The target is a putative Fis-like DNA-binding protein from Pseudomonadota.

Target sequence: MTDSDTSSAQPTPPNPLSSALHTKDYSLNHCVEHAIKEYFQHLEGHHTDNLYELLLSQVEPPMLKATLEHTGGNQCRAAEALGINRGTLRKKLKHYGLIP

Starting minibinder: SQLEALYLSFRKVFLEYSRELRRKLAAARRSGRPPSPEVRAMIKDAAILKAIVDEFEASVRAENQ

Backbone model:
């Protein structure tokens, strides 16, 4: 019996996917998640019913401003860069008072 | 207010992020190597995060007028 089955059982390294959720890279999406967790932690049971719009109102204006500046005020090119419809962009710009 | 509480949360996270970015940039400088791709991505994300925090701050000031 000389056919050795030398399948050596080697320790399996830890599953990288399961540890990836604990390996915190500093990224914008992680920062947003962390800030929302901090917010709820300090909320201490107080009611909130407008968080989605409250957050969007702080993110969209600087995003829209910076994109318009990049395109020299060209709304068509800004909408293209943002990946949204021109009409949608114009509505948002009016809503935030960034254009008349 | 809810706006101010949210601002303070984002500001705290931004300050922590900036401190860590500063540490990584100092380490790259000491090594004489250019910053890694991850550190360069952090610089870009820090600029975006700062713009958001600045908008929060302006809104909180307007609310408190």
């Amino acid at each position: 019996m000389t056919d050795s089955d030398t399948s050596s059982a080697q320790p399996t390294p830890p599953n990288p996917l399961s540890s990836a959720l604990h390996t915190k890279d500093y990224s914008l999406n992680h920062c947003v998640e962390h800030a929302i967790k901090e917010y709820f932690q300090h909320l201490e049971g107080h009611h909130t019913d407008n968080l989605y719009e409250l957050l969007l109102s702080q993110v969209e204006p600087p995003m829209l401003k910076a994109t318009l500046e990049h395109t020299g005020g060209n709304q068509c090119r800004a909408a293209e860069a943002l990946g949204i419809n021109r009409g949608t962009l114009r509505k948002k710009l009016k809503h935030y008072g960034l254009i008349p | 207010s809810q706006l101010e509480a949210l601002y303070l949360s984002f500001r705290k996270v931004f300050l922590e992020y900036s401190r860590e970015l500063r540490r990584k940039l100092a380490a790259a400088r000491r090594s004489g190597r250019p910053p890694s791709p991850e550190v360069r991505a952090m610089i870009k994300d820090a600029a975006i995060l700062k713009a958001i925090v600045d908008e929060f701050e302006a809104s909180v000031r307007a609310e408190n007028q």

Every verdict on binding rests on a prediction of the interface, so structures and outcomes alike are computed rather than measured.

## Candidate 1

What does Ile52Ser + Ser59Thr do in the binder's second helix? It is predicted to weaken binding, so the start remains the incumbent. Ile52 lies against target Val59, and Ser59 hydrogen-bonds to target Gln58. The candidate cannot be placed reliably, leaving the loss of nonpolar contact as only a possible cause.

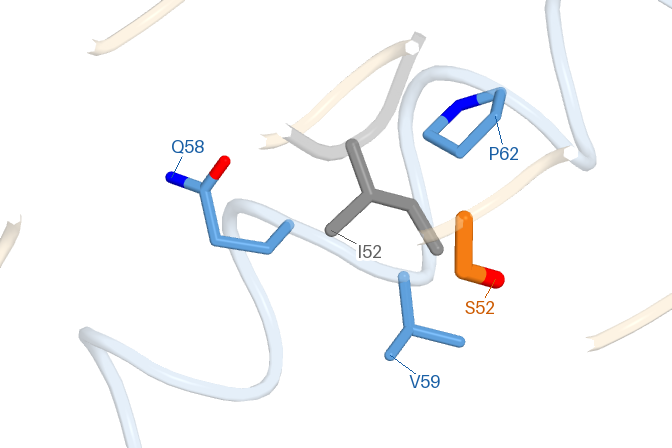
Ile52Ser near target Gln58, Val59 and Pro62, with the old side chain gray, the new one orange and target residues blue. The close-ups each come from a single predicted structure, whose polar contacts are dashed; the text goes by what most predictions agree on, which may be fewer bonds.

## Candidate 2

How does Ala5Ile + Phe56Met, one edit in each helix, fare? The modelled interface improves, making this the incumbent. Ile5 keeps alanine's contact with target Tyr39 and also reaches His42. Met56 stays against target Gln58, without phenylalanine's backbone hydrogen bond to it or contact with Leu55. Binder Leu6 now meets that leucine instead of target Leu51. The larger side chain at position 5 may help, but neither edit is tested alone.

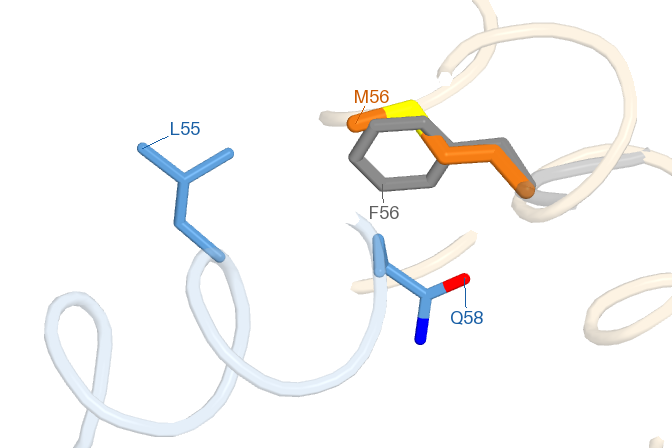
Phe56Met beside target Leu55 and Gln58.

## Candidate 3

What happens when Glu55Gln removes a charge from the second helix? Predicted binding is improved, and the edit is carried forward. Glutamate touches target Gln58, Pro61 and Pro62 and forms a salt bridge with Lys65; glutamine keeps only Gln58 and Pro62. Perhaps shielding a charge from water beside the prolines costs more than the salt bridge returns.

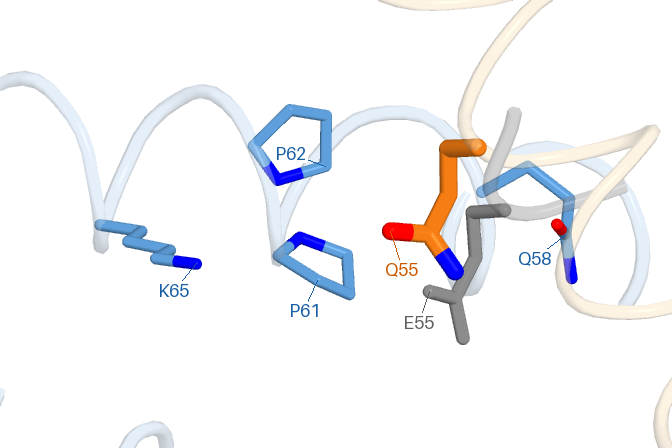
Glu55Gln with target Gln58, Pro61, Pro62 and Lys65.

## Candidate 4

Where does Tyr17Leu + Met56Ile leave the binder? It is predicted to bind worse than the incumbent. On the first helix, Leu17 still meets target Tyr26 but lacks tyrosine's hydrogen bond to that residue's backbone and its contact with Cys31. Ile56 touches target Gln58, as methionine does. Either edit could be responsible.

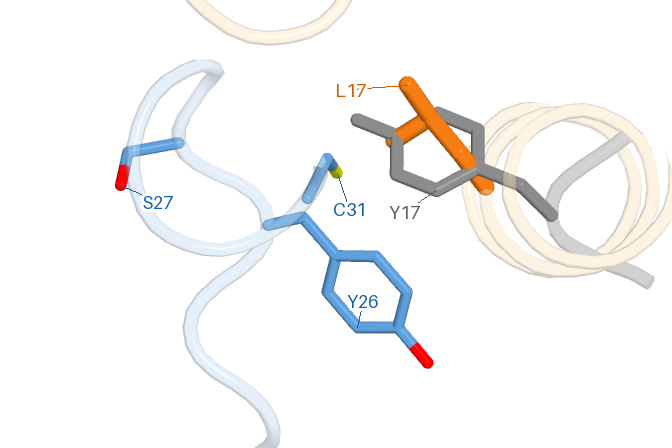
Tyr17Leu near target Tyr26, Ser27 and Cys31.

## Candidate 5

What follows when Leu6Tyr puts a ring on the first helix? The predicted loss is large. Leucine nestles among target Tyr39, Leu54 and Leu55, whereas the tyrosine variant has no dependable placement. This nonpolar pocket probably cannot accommodate a larger side chain with a polar tip.

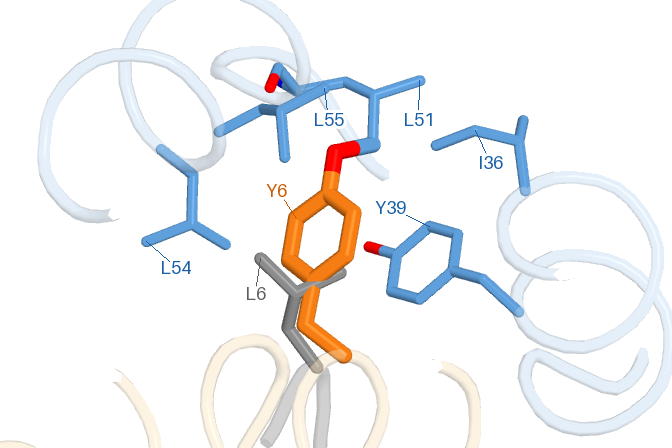
Leu6Tyr among target Ile36, Tyr39, Leu51, Leu54 and Leu55.

## Candidate 6

How does Leu3Thr + Leu49Phe compare with the incumbent? The modelled interface deteriorates. Leu3, early in the first helix, rests against target Leu54 and Gln58, while the shorter threonine only grazes Leu54. Phe49 retains leucine's partners, target Leu28 and Cys31. The visible loss is at position 3, although the added bulk at 49 may also matter.

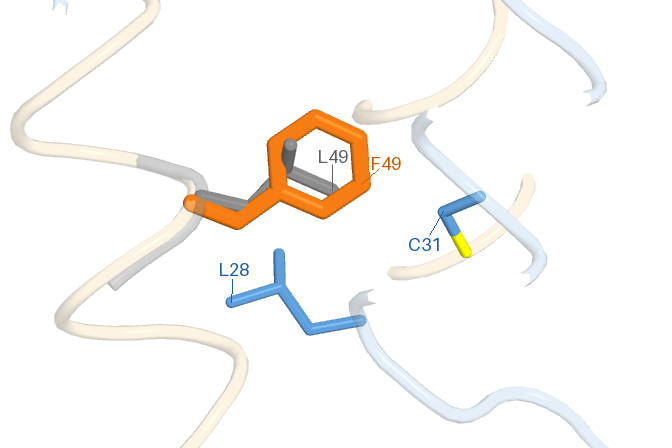
Leu49Phe beside target Leu28 and Cys31.

## Candidate 7

What is the effect of Phe10Tyr + Gln55His? Predicted binding is sharply reduced. Tyr10 keeps phenylalanine's contacts with target Val32, Ala35 and Leu55, and His55 adds target Pro61 to Gln58 and Pro62, so the contacts do not explain the result. A hydroxyl in nonpolar surroundings could be costly, but its effect cannot be separated from the histidine's.

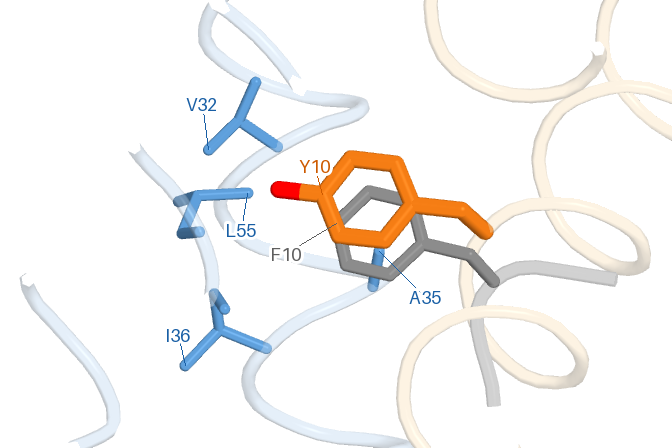
Phe10Tyr among target Val32, Ala35, Ile36 and Leu55.

## Candidate 8

What comes of Tyr17Ile + Lys24Arg, both in the first helix? The pair brings a predicted gain and joins the incumbent. Ile17 stays against target Tyr26, giving up the backbone hydrogen bond and the contact with Cys31, while Arg24 touches Tyr26 more lightly than lysine does. These thinner contacts do not account for the gain. They do suggest that losing the same hydrogen bond is not enough to explain candidate 4.

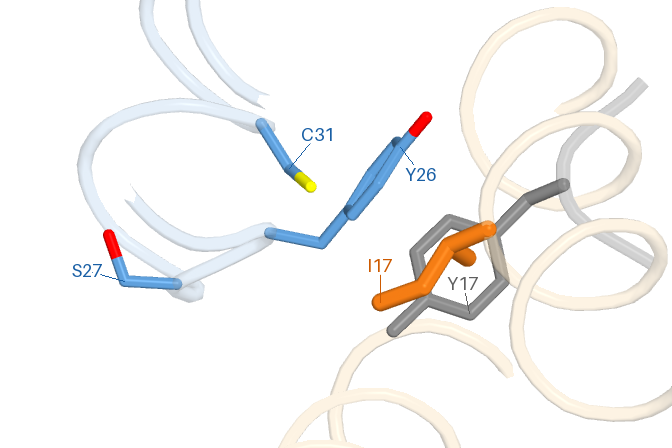
Tyr17Ile near target Tyr26, Ser27 and Cys31.

## Candidate 9

What if Gln55Met exchanges an amide for a thioether? This single edit is predicted to weaken binding greatly. In the incumbent, Gln55 spans target Gln58, Pro61 and Pro62, but methionine meets only Pro62. Binder Met56 also loses the backbone hydrogen bond it has by now formed with target Gln58. The polar amide may help seat this end of the helix.

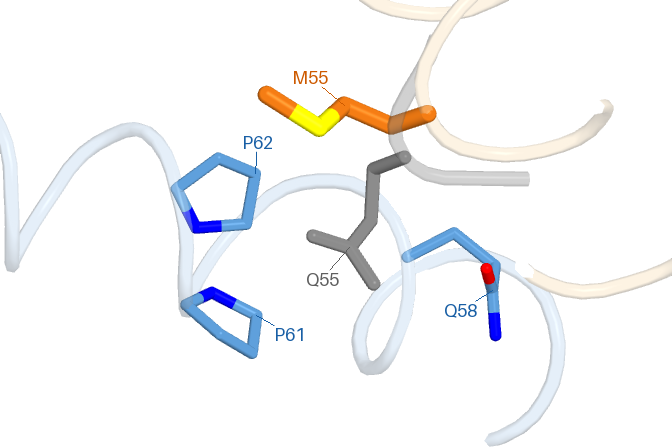
Gln55Met with target Gln58, Pro61 and Pro62.

## Candidate 10

How do the shorter side chains of Gln2Ser + Leu49Val perform? The candidate is predicted to bind worse. Gln2 hydrogen-bonds to target Tyr39 and Thr48, whereas serine merely brushes Tyr39, His47 and Leu54. Val49 likewise scarcely reaches target Leu28 and Cys31, which leucine covers. Both positions seem to benefit from length, though their shares of the loss are unknown.

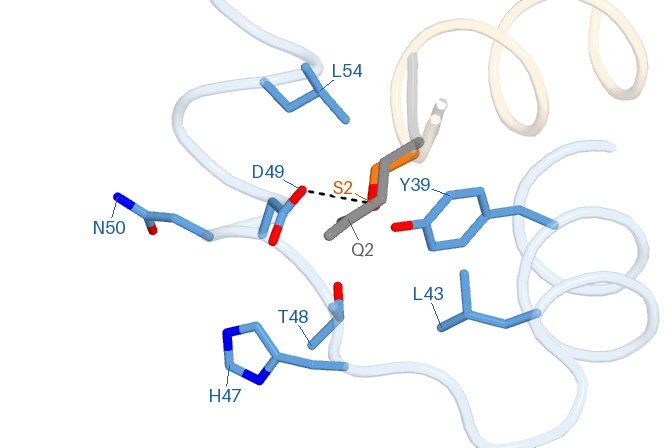
Gln2Ser near target Tyr39, His47, Thr48 and Leu54.

## Candidate 11

Does it matter when Leu6Val + Leu49Ile moves two branch points closer to the backbone? The modelled interface deteriorates markedly. Val6 holds on to target Tyr39 and Leu54 but loses Leu55, while Ile49 still meets target Leu28 and Cys31. Read alongside candidate 5, this suggests that position 6 is sensitive to size in both directions, although Ile49 may contribute.

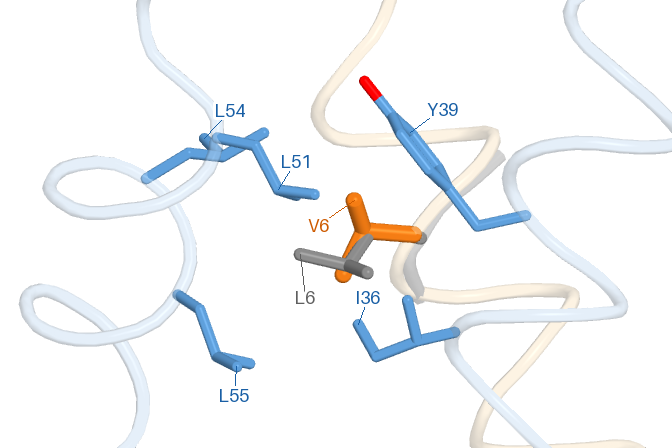
Leu6Val among target Ile36, Tyr39, Leu51, Leu54 and Leu55.

## Candidate 12

What does the added hydroxyl of Ala51Ser do? Predicted binding is essentially unchanged, and the incumbent keeps alanine. Either side chain makes only glancing contact with target Pro62, so this second-helix position probably contributes little.

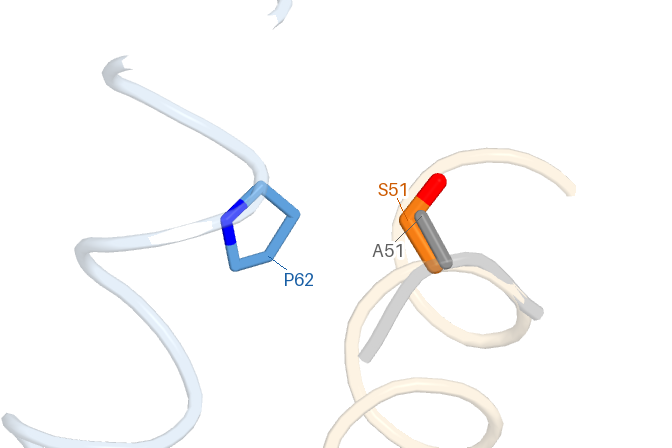
Ala51Ser beside target Pro62.

## Candidate 13

How does the binder respond to Leu6Tyr + Met56Arg? It is predicted to bind far worse. The incumbent sets Leu6 against target Tyr39, Leu54 and Leu55, and Met56 against target Gln58, but the candidate's arrangement is too uncertain to compare. Tyr6 causes a large predicted loss by itself, so little can be learned about arginine.

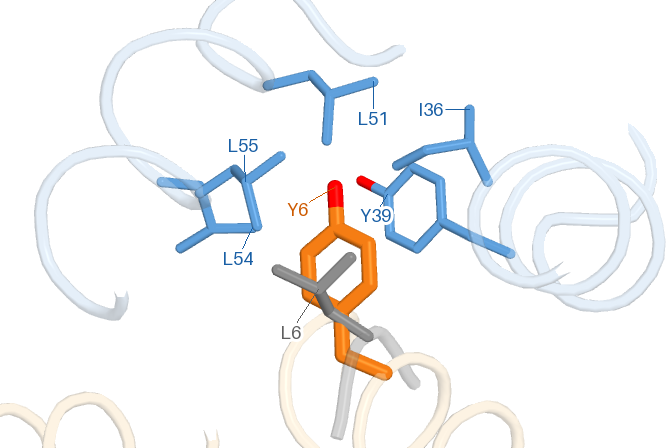
Leu6Tyr, laid onto the earlier design's pose, with target Ile36, Tyr39, Leu51, Leu54 and Leu55.

## Candidate 14

What results when Ile52Thr + Met56Asn makes the second helix more polar? Predicted binding is reduced. Asn56 preserves the contact and backbone hydrogen bond with target Gln58. Thr52 also meets Gln58, in place of isoleucine's partner, target Val59. As in candidate 1, that valine may prefer a nonpolar neighbor, but both candidates carry a second edit.

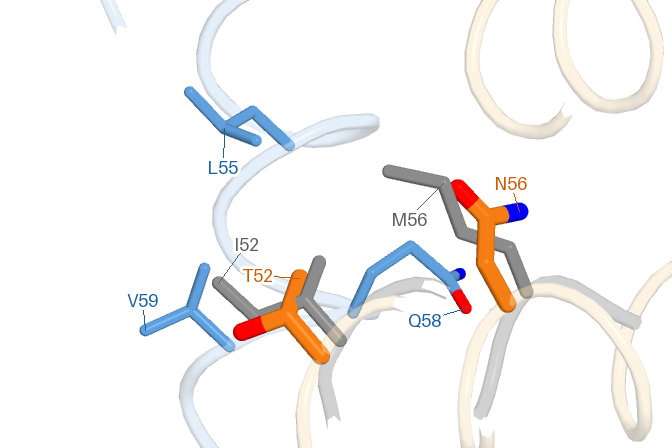
Ile52Thr + Met56Asn near target Leu55, Gln58 and Val59.

## Candidate 15

Which way does Lys12Ser + Met42Val move the prediction? Predicted binding stays about level, and the incumbent stands. Ser12 gives up lysine's salt bridge with target Glu38, while Val42 touches target Tyr26 as methionine does. Unless the edits offset each other, that salt bridge adds little, as is common for charge pairs exposed to water.

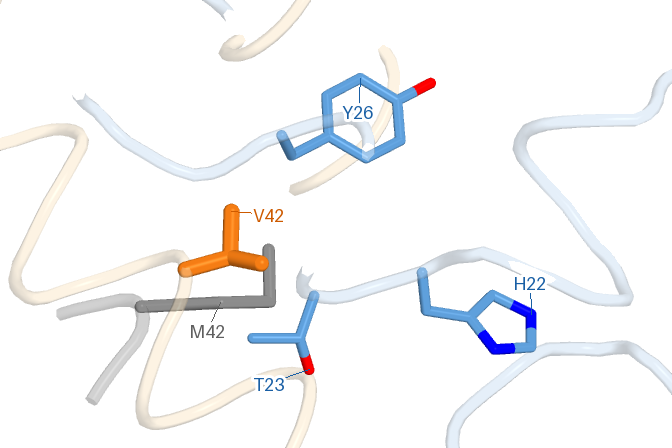
Met42Val near target His22, Thr23 and Tyr26.

## Candidate 16

What about Arg24Ser + Asp45Glu? The result is a predicted loss. Ser24 lacks even arginine's faint contact with target Tyr26. On the second helix, Glu45 keeps aspartate's contact with target Leu28 and the hydrogen bond to its backbone, and adds Ser27. The contacts give no clear cause, though a longer, more flexible side chain may pay more to make the same bond.

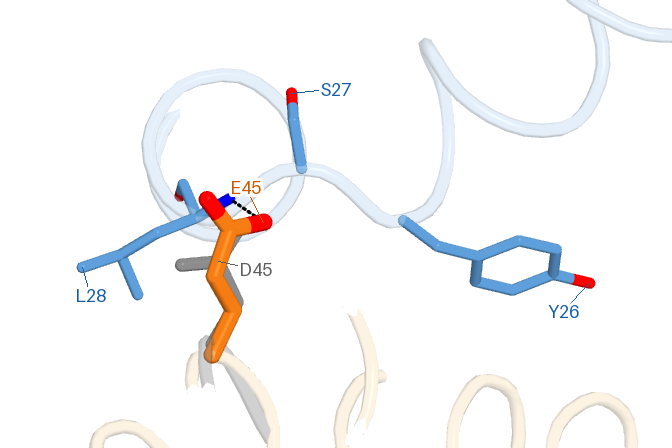
Asp45Glu with target Tyr26, Ser27 and Leu28.

## Candidate 17

How does Ser9Glu + Ile52Val turn out? Predicted binding is about the same, so neither edit is kept. Ser9 touches target Glu38 and Tyr39 and hydrogen-bonds to the latter's backbone. Glu9 bonds to target His42 instead but sits near the like charge of Glu38, which loses its salt bridge to binder Lys12. These changes may cancel, while Val52 maintains the nonpolar contact with target Val59.

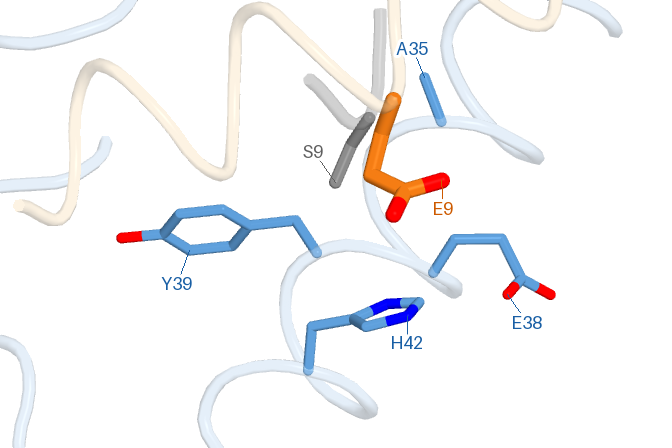
Ser9Glu among target Ala35, Glu38, Tyr39 and His42.

## Candidate 18

What do the two leucines of Glu20Leu + Gln55Leu bring? They are predicted to weaken binding severely. In the incumbent, Glu20 on the first helix leans against target Tyr26, and Gln55 against target Gln58, Pro61 and Pro62. No trustworthy arrangement emerges for the candidate. Removing the amide at 55 is a plausible cause, given candidate 9, though Leu20 may share the blame.

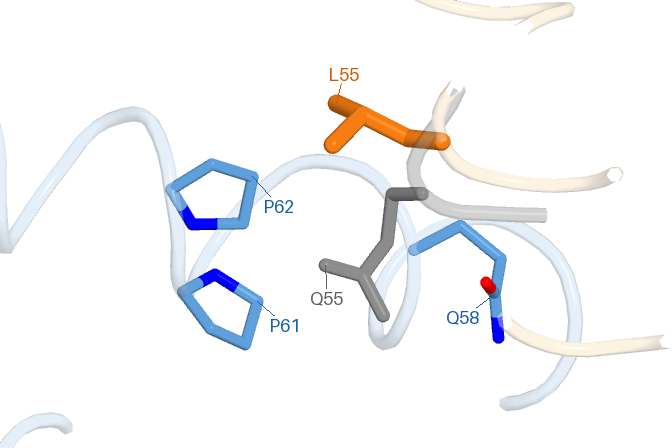
Gln55Leu with target Gln58, Pro61 and Pro62.

## Candidate 19

How does Ile52Tyr + Gln55Ile affect the design? The modelled interface deteriorates greatly. The original side chains cover target Gln58, Val59, Pro61 and Pro62, and where their replacements would sit is uncertain. Tyrosine may crowd target Val59, and isoleucine again removes the amide at binder position 55.

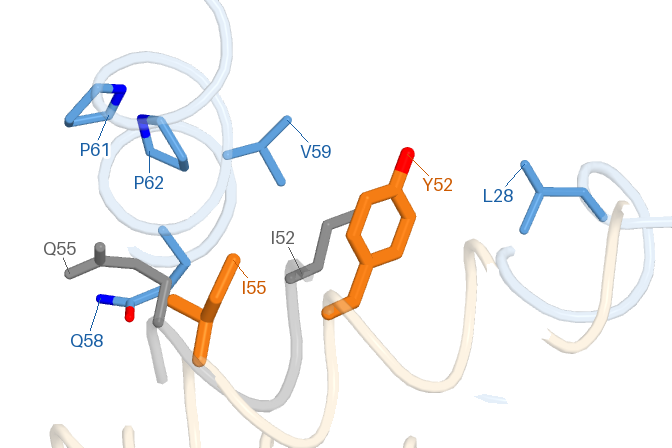
Ile52Tyr + Gln55Ile near target Leu28, Gln58, Val59, Pro61 and Pro62.

## What the predictions favor

The best design is candidate 8, which carries Ala5Ile + Tyr17Ile + Lys24Arg + Glu55Gln + Phe56Met and is predicted to bind far better than the start.

Its sequence: SQLEILYLSFRKVFLEISRELRRRLAAARRSGRPPSPEVRAMIKDAAILKAIVDQMEASVRAENQ

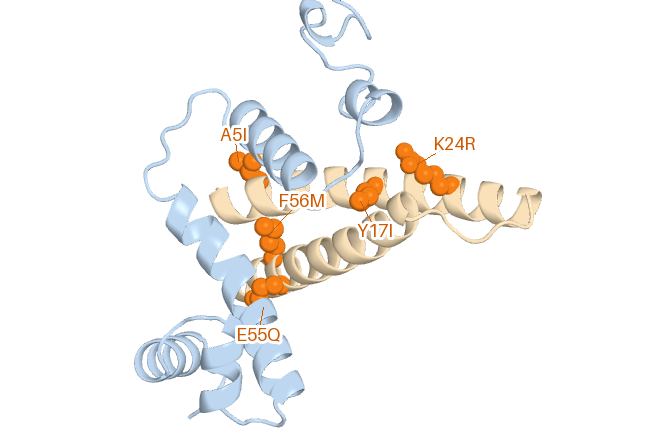
The whole final complex, with the target pale blue, the binder pale orange and side chains that differ from the start as orange spheres.

The predictions favor a closely fitted nonpolar core. On the binder's first helix, Leu6 meets target Tyr39, Leu54 and Leu55, and Phe10 meets target Val32, Ala35, Ile36 and Leu55, with binder Leu3, Ile5 and Val13 around them. On the second, they favor leucine at 49 against target Leu28 and Cys31, and isoleucine or perhaps valine at 52 against target Val59. Positions 17 and 56 can do without aromatic rings.

Around that core, they favor polar side chains of suitable length. The clearest case is Gln55 beside target Gln58, Pro61 and Pro62, where single edits rank the neutral amide above both glutamate and methionine. Paired edits give weaker support to Gln2, which bonds to target Tyr39 and Thr48, and Asp45, which bonds to the backbone of target Leu28. Salt bridges to target Glu38 and Lys65 appear dispensable.

The predictions argue most directly against tyrosine at binder position 6 and methionine at 55. With less certainty, they also disfavor other nonpolar residues at 55, shorter side chains at 2, 3 and 6, a hydroxyl on the ring at 10, and polar or bulky residues at 52.